# Designing a nanobody against a VapC ribonuclease

The target is a VapC toxin family PIN domain ribonuclease from Acidobacteriota.

Target sequence: MSSFVLDNSISAAWCFQDQSTDYTEAVLGSLIAGAEAIVPAIWKLELANALVVAERRKKIAPEKSARFLRDLQQFAISMDLDGLEYVFATVLEHARLYHRSVYDASYLELAHRRRLPLATKDEPLLQAAKTLGISAFQP

Starting nanobody, numbered sequentially along the chain: QVQLVESGGALVQPGGSLRLSCAASGFSPPIFLTRWYRQAPGKEREWVAGMVSIRDRTSYEDSVKGRFTISRDDARNTVYLQMNSLKPEDTAVYYCNVGKNGRYWGQGTQVTVSS

Predicted complex (target, then binder):
């Protein structure tokens, strides 16, 4: 059984075909095969926001958004709440150091603390992860 | 009450084909993620194939790619595993698996590939 930290750039790509890559599909294939994803609390807010923005732009119907969210619940995606304890400390510090949002830094903190690889399409986030000794998830 | 019933397992010669079915009932909402597993005697249960309704994506364990095809009939709430070019090493009890975090399992159907 493999575990990895799932960035929203990957999960959003499952909903929006124009964001799909071979990598995002391979990560989905890992979940289909029974891998476990771990996410910080911000992940739900980011995904919900991506859907709301897309709905306002008429890129997706609200019914399809609701179906997508319901379907995701069947995967082994677990939320890590321990990271909230470090938001005003490590997360904030890493956001400043790597010039990333605290939202992105929450993924770095989680992957670092849990010693898990990170699945993301965001190259600057991947570079920050590499500097912290966090590997990219290889499906 | 959620129920999964696998069927279609049989004795077949090497090179033959079988289609397994997994009939699901009692689910609300409809099934999104379905997996097939198999377990040979004395071995750990292993993942074989899976399917999600997100743009009908499928995934296969390497040893069955090109030989096995997972599909679904939403009207019948049934998932299928078409198995072609069967080999003796495919001999196992085959299980379907659905639900949140793979919670629900059928009782299995025996596939035996033997001369």
């Amino acid at each position: 059984m493999s575990s990895f930290v799932l960035d929203n750039s990957i999960s959003a790509a499952w909903c929006f075909q124009d964001q799909s890559t071979d990598y995002t599909e391979a990560v989905l294939g890992s979940l289909i095969a029974g891998a476990e994803a771990i996410v910080p609390a911000i992940w739900k807010l980011e995904l919900a926001n991506a859907l709301v923005v897309a709905e306002r732009r008429k890129k997706i119907a609200p019914e399809k958004s609701a179906r997508f969210l319901r379907d995701l619940q069947q995967f082994a995606i677990s939320m890590d709440l321990d990271g909230l304890e470090y938001v005003f400390a490590t997360v904030l510090e890493h956001a400043r150091l790597y010039h990333r949002s605290v939202y992105d830094a929450s993924y770095l903190e989680l992957a670092h603390r849990r010693r898990l690889p990170l699945a993301t399409k965001d190259e600057p986030l991947l570079q920050a992860a590499k500097t912290l000794g966090i590997s990219a998830f290889q499906p | 009450q959620v129920q999964l019933v696998e069927s279609g397992g049989a004795l077949v010669q090497p090179g033959g084909s079988l289609r397994l079915s997994c009939a699901a009932s009692g689910f609300s909402p409809p099934i999104f993620l379905t997996r097939w597993y198999r377990q040979a005697p004395g071995k750990e249960r292993e993942w074989v194939a899976g399917m999600v309704s997100i743009r009908d994506r499928t995934s296969y364990e390497d040893s069955v790619k090109g030989r096995f095809t997972i599909s679904r009939d939403d009207a019948r709430n049934t998932v299928y595993l078409q198995m072609n070019s069967l080999k003796p090493e495919d001999t196992a009890v085959y299980y379907c698996n659905v639900g949140k975090n793979g919670r629900y399992w059928g009782q299995g159907t025996q596939v035996t590939v033997s001369s």

All structures and binding outcomes here are computed predictions, with no affinity measurements behind them.

## Contacts across the three CDRs

The p.Ser53His + p.Asn101Ser form of the binder is predicted to grip the target less tightly. In CDR3, Asn101 makes a backbone-to-backbone hydrogen bond with target Gln74, which serine only grazes. His53, in CDR2, stays as peripheral as Ser53, so the lost bond is the likelier cause.

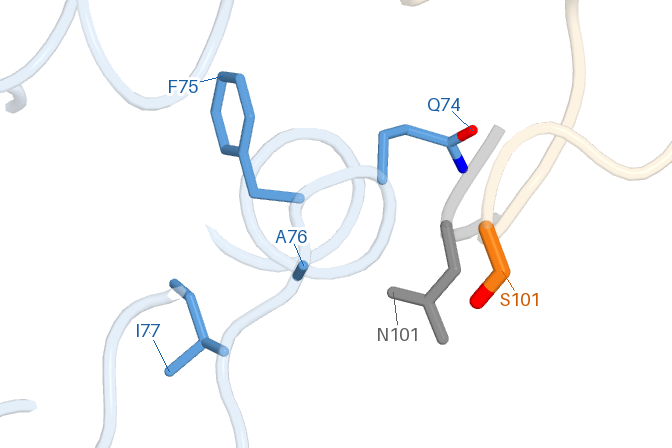
Position 101 in p.Asn101Ser beside target Gln74, Phe75 and Ala76, with the old side chain gray, the new one orange and target residues blue. In every panel, a dashed line is a polar contact in that particular model; the text goes by what most predictions agree on, which may be fewer bonds.

The p.Arg55Ala + p.Lys100Arg variant is predicted to bind less avidly than the baseline, still the starting nanobody. Arg55 in CDR2 forms a salt bridge with target Glu25, hydrogen-bonds to the Trp14 backbone and rests against Gln17. Alanine is too short to replace these contacts, while CDR3 position 100 stays marginal.

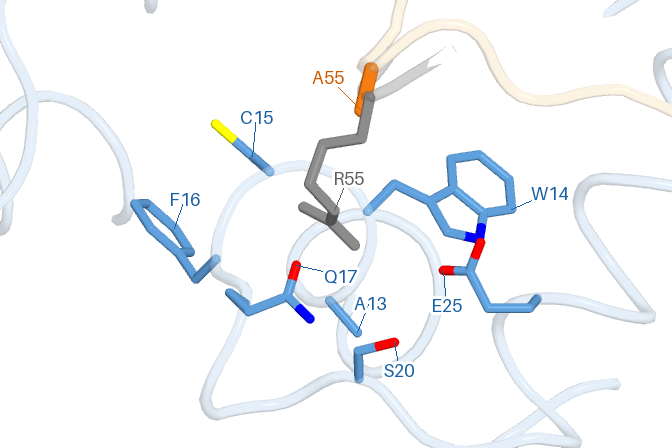
The p.Arg55Ala site with target Trp14, Gln17 and Glu25.

Introducing p.Leu33Lys + p.Ser53Ala leaves a much weaker predicted binder, with no reliable placement on the target. Leu33 in CDR1 lies against target Ile32, Gln74 and Phe75, and its backbone bonds to Gln74. A charge on this largely hydrophobic patch plausibly costs more than trimming the peripheral Ser53.

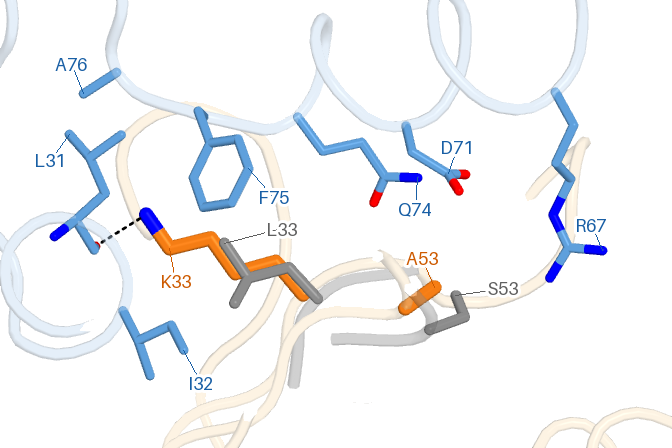
The p.Leu33Lys + p.Ser53Ala sites near target Ile32, Asp71, Gln74 and Phe75.

## CDR1 and its neighbors

If p.Pro29Trp + p.Phe32Asn is introduced, predicted binding is essentially unchanged. Trp29 gives up proline's contact with target Arg70, and Asn32 keeps target Asp71 and Gln74 but loses Phe75. The binder's Ile54 backbone gains a bond to Asp71, perhaps compensating. Neither original ring seems indispensable, but the baseline stays.

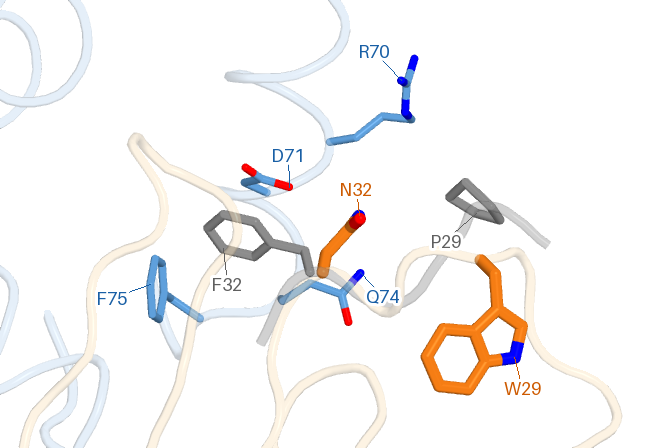
The p.Pro29Trp + p.Phe32Asn sites with target Arg70, Asp71, Gln74 and Phe75.

The next change is p.Arg35Thr + p.Arg57Ile. The computed outcome is a steep decline, with no dependable bound structure. Arg35 in CDR1 hydrogen-bonds to the backbone of target Leu31 and Ile32 at a helix end, while Arg57 in CDR2 pairs with target Glu25 and leans on Leu28. Both replacements lack arginine's reach and charge, so either could be responsible.

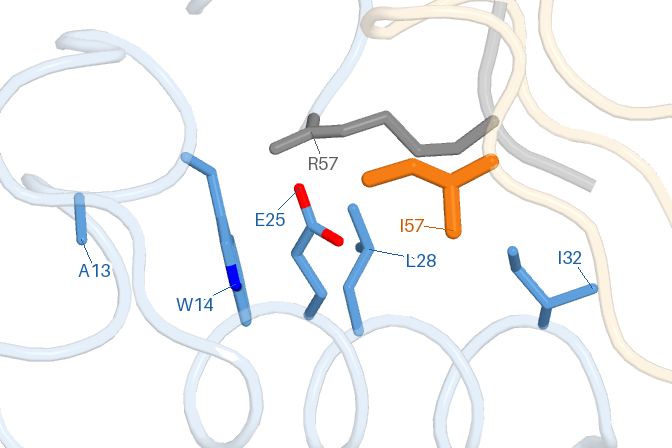
The p.Arg57Ile site with target Glu25, Leu28 and Ile32.

The p.Pro29Lys + p.Arg35Val form is predicted to grip far less tightly, and its position is again uncertain. Lys29 may bring positive charge near target Arg70, and valine cannot donate Arg35's hydrogen bonds. Since an earlier design tolerates losing Pro29, suspicion falls mainly on position 35.

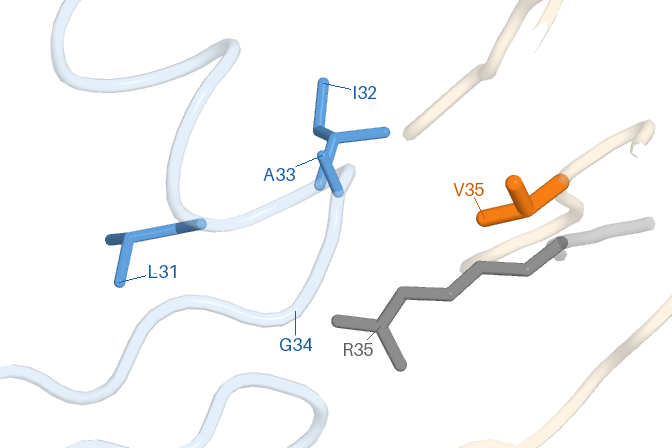
The p.Arg35Val site with target Leu31, Ile32, Ala33 and Gly34.

The p.Phe32His + p.Gly99His variant is expected to bind far less avidly than the baseline. His32 merely brushes target Gln74, abandoning phenylalanine's contacts with Asp71 and Phe75. In CDR3, His99 adds a bond to the target's Gln74 backbone and touches Ala76. Given the tolerance of Asn32, these contacts do not explain so large a drop.

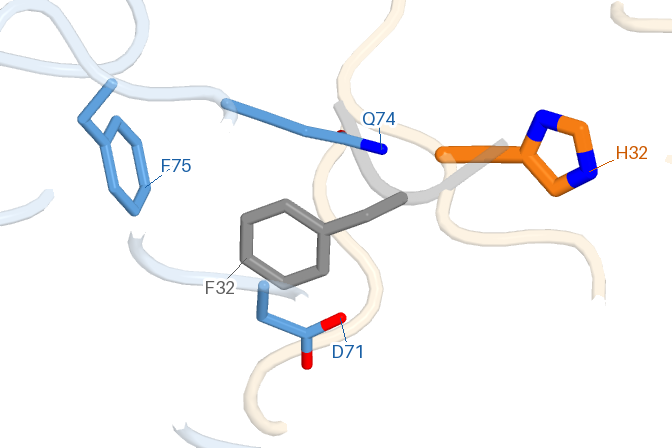
The p.Phe32His site with target Asp71, Gln74 and Phe75.

## CDR2 and the helices it faces

Introducing p.Ser53Thr + p.Gly102Leu leaves a weaker predicted binder. Thr53 gains a hydrogen bond to target Asp71, which serine only skims, and CDR3 position 102 has no stable target contact before or after. The contacts do not explain the decline, though replacing a flexible glycine might strain the loop.

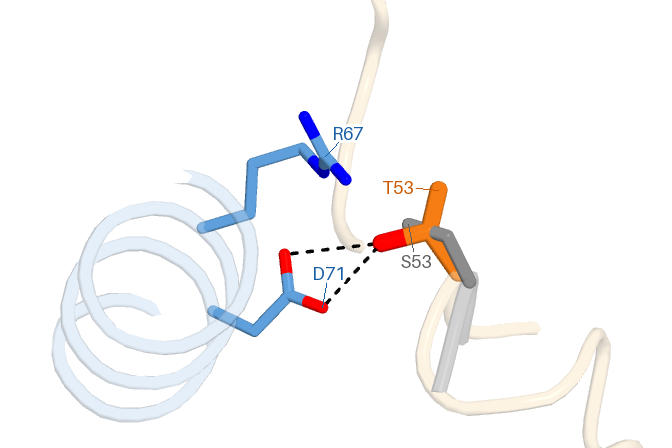
The p.Ser53Thr site with target Arg67 and Asp71.

If p.Ile54Leu + p.Arg57Lys is introduced, the predicted verdict is little change. Position 54 swaps one aromatic neighbor, target Phe68, for another, Trp14. Lys57 loses arginine's salt bridge but lies along target Glu25, Leu28 and Ile32. Both mutations preserve side-chain character, which may explain the tolerance; neither is kept.

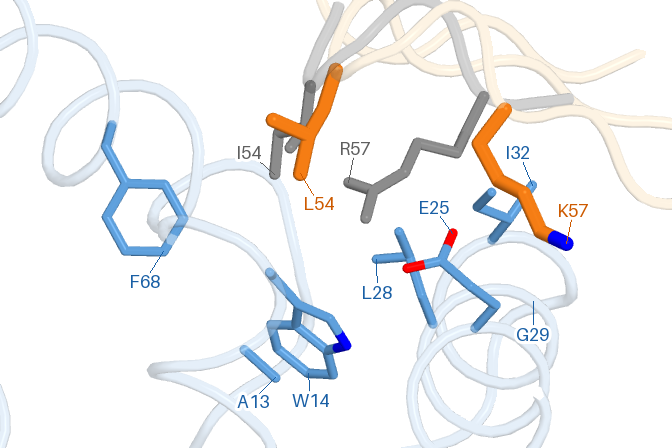
The p.Ile54Leu + p.Arg57Lys sites with target Trp14, Glu25, Leu28, Ile32 and Phe68.

The binder next receives p.Val52Ser + p.Ser53Arg. Predicted binding improves, and this design becomes the baseline. Locally the gain is puzzling: Ser52 keeps target Ile32 but loses Phe75, and Arg53 approaches the like-charged target Arg67. The benefit may come from a shifted fit, as binder Arg35 settles against Ile32, framework Trp47 bonds to the Ile32 backbone, and Ile54 reaches target Leu28.

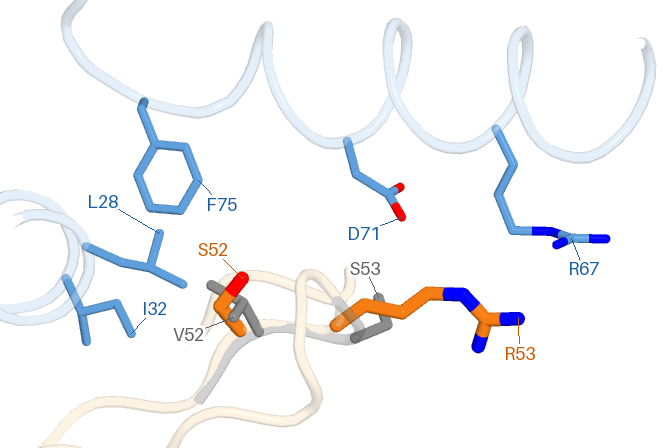
The p.Val52Ser + p.Ser53Arg sites with target Ile32, Arg67, Asp71 and Phe75.

The p.Leu33Asn + p.Arg55Tyr form is modelled as gripping far less tightly than this new baseline, with no trustworthy docking. Asparagine puts a polar group where Leu33 covers target Ile32 and Phe75. Tyrosine removes the charge with which Arg55, now also bonded to target Ser20, pairs with Glu25. Either loss could matter.

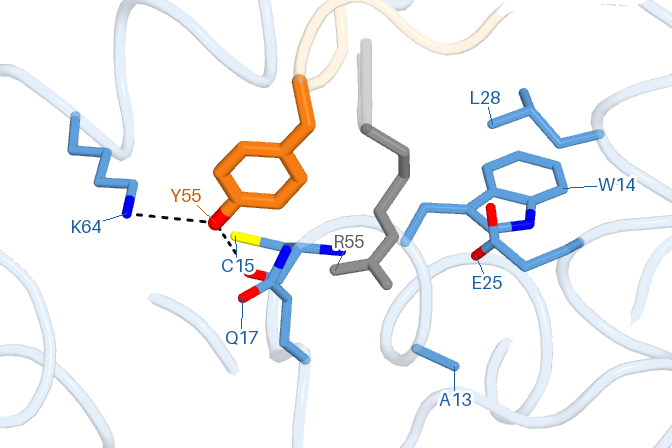
The p.Arg55Tyr site with target Trp14, Gln17, Glu25 and Leu28.

The p.Ile54Tyr + p.Arg55Asn variant is predicted to bind less avidly than the baseline. Tyr54 retains most of isoleucine's hydrophobic neighbors, including target Leu28, Phe68 and Phe75, and bonds to the Trp14 backbone. Asn55, however, loses all of arginine's steady contacts, and binder Trp47 leaves target Ile32. These losses may mask any benefit from the ring.

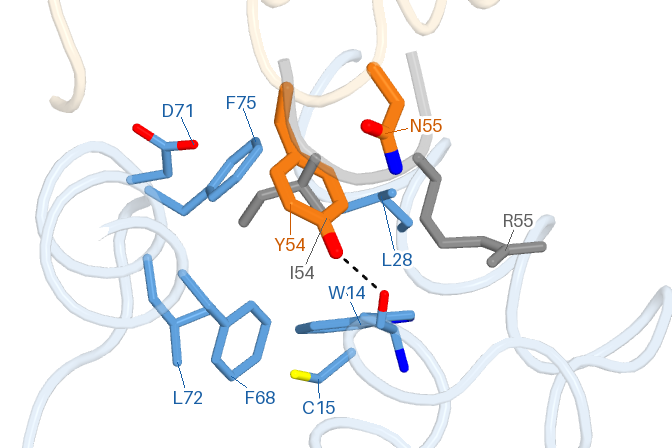
The p.Ile54Tyr + p.Arg55Asn sites with target Trp14, Leu28, Phe68 and Phe75.

## Around target Asp71 and Gln74

Introducing p.Phe32Arg + p.Asn101Arg leaves a stronger predicted binder, and both mutations are carried forward. In the preceding baseline, the original residues only skirt target Gln74 and its surroundings. Arg32 now forms a salt bridge with target Asp71 and lies against Gln74 and Arg70, despite the latter's like charge. Arg101 restores the backbone pairing with Gln74, contacts target Ala76, and hydrogen-bonds to Ser78 and the Ile77 backbone. Long polar side chains seem to suit this edge, though their contributions cannot be separated.

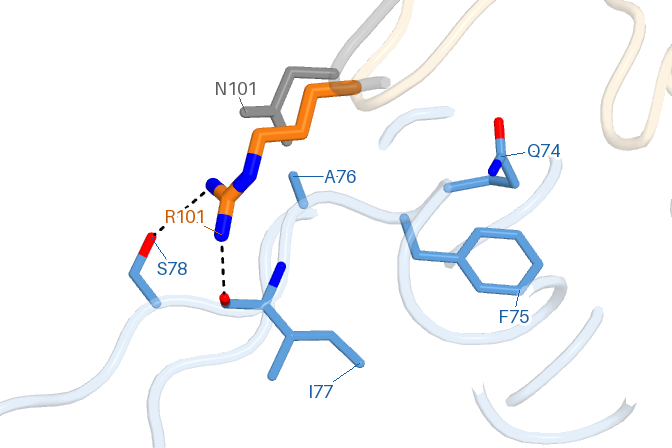
The p.Asn101Arg site with target Gln74, Ala76, Ile77 and Ser78.

If p.Ser52Ile + p.Ile54Trp is introduced, the predicted verdict is further improvement, and the baseline advances. Where serine touches only target Ile32, Ile52 also reaches Asp71, Gln74 and Phe75. Trp54 gives up target Leu28 and Leu72, keeps Phe68 and Asp71, and extends to Cys15, Lys64 and Arg67. Its ring bonds to the target's Trp14 backbone, and its own backbone to Asp71. Together the larger side chains probably fill the surface between the helices better.

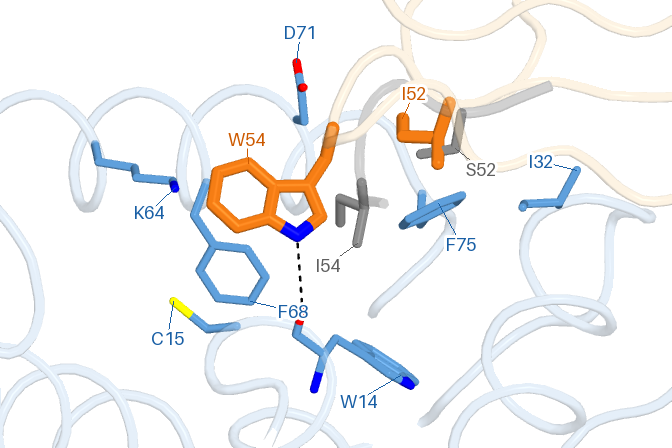
The p.Ser52Ile + p.Ile54Trp sites with target Trp14, Cys15, Ile32, Phe68 and Phe75.

The next change is p.Arg32Lys + p.Arg55Gly. The computed outcome is a large decline. Lys32 preserves the salt bridge to target Asp71, albeit with less packing. Gly55 loses arginine's current contacts with target Gln17 and the Cys15 backbone, and neighboring Trp54 shifts and loses its bond to target Trp14. Position 55 is the likelier cause, perhaps because glycine also loosens CDR2.

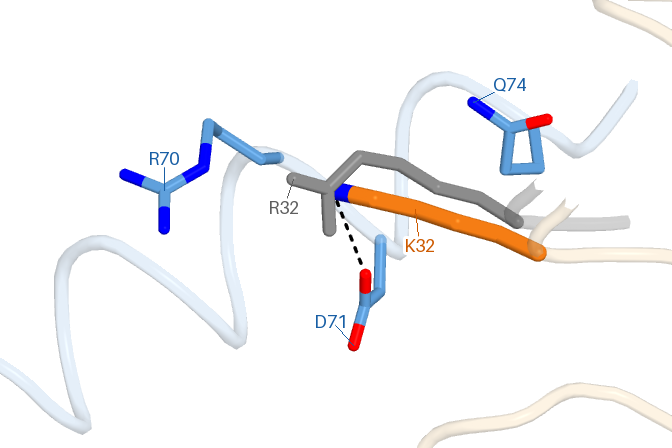
The p.Arg32Lys site with target Arg70, Asp71 and Gln74.

## Around target Glu25 and Ile32

The p.Arg57Leu + p.Ser59Gly form is predicted to grip far less tightly than the baseline. Leu57 touches target Leu28 and Ile32 but cannot pair with Glu25, although binder Arg55 takes up that salt bridge. Gly59 loses serine's contact with Ile32, and binder Ile52 and Trp54 shed contacts too. The disturbance appears to spread through CDR2.

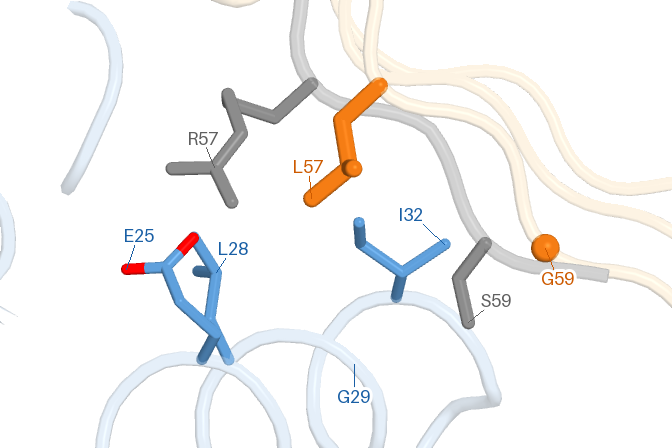
The p.Arg57Leu + p.Ser59Gly sites with target Glu25, Leu28 and Ile32.

## What the target wants from a binder

The best design differs from the start by p.Phe32Arg + p.Val52Ile + p.Ser53Arg + p.Ile54Trp + p.Asn101Arg. Its predicted binding is far better, and its interface is modelled with confidence.

Final sequence: QVQLVESGGALVQPGGSLRLSCAASGFSPPIRLTRWYRQAPGKEREWVAGMIRWRDRTSYEDSVKGRFTISRDDARNTVYLQMNSLKPEDTAVYYCNVGKRGRYWGQGTQVTVSS

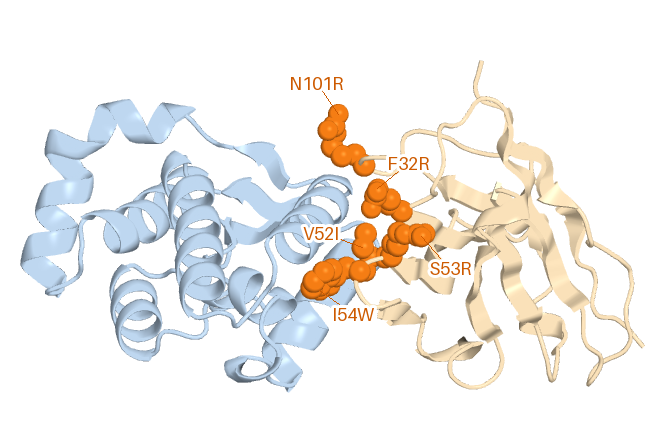
The final complex, with the target pale blue, the binder pale orange and side chains that differ from the start as orange spheres.

The predictions favor a hydrophobic center: binder Leu33, Trp47 and Ile52 over the patch around target Ile32 and Phe75, and a large aromatic residue, Trp54, against target Phe68.

Around that center they favor long, positively charged side chains. Binder Arg35 bonds to the backbone of target Leu31 and Ile32, Arg55 reaches Cys15 and Gln17, Arg57 pairs with Glu25, and Arg32 with Asp71. In CDR3, Lys100 and Arg101 hold target Gln74 through their backbones. Arg53 is retained without an evident contact role.

The predictions disfavor polar or charged residues at binder position 33, short side chains at 35, aliphatic residues at 57, and every tested replacement of Arg55. Because mutations come in pairs, these preferences remain inferences, firmest where different pairings point the same way.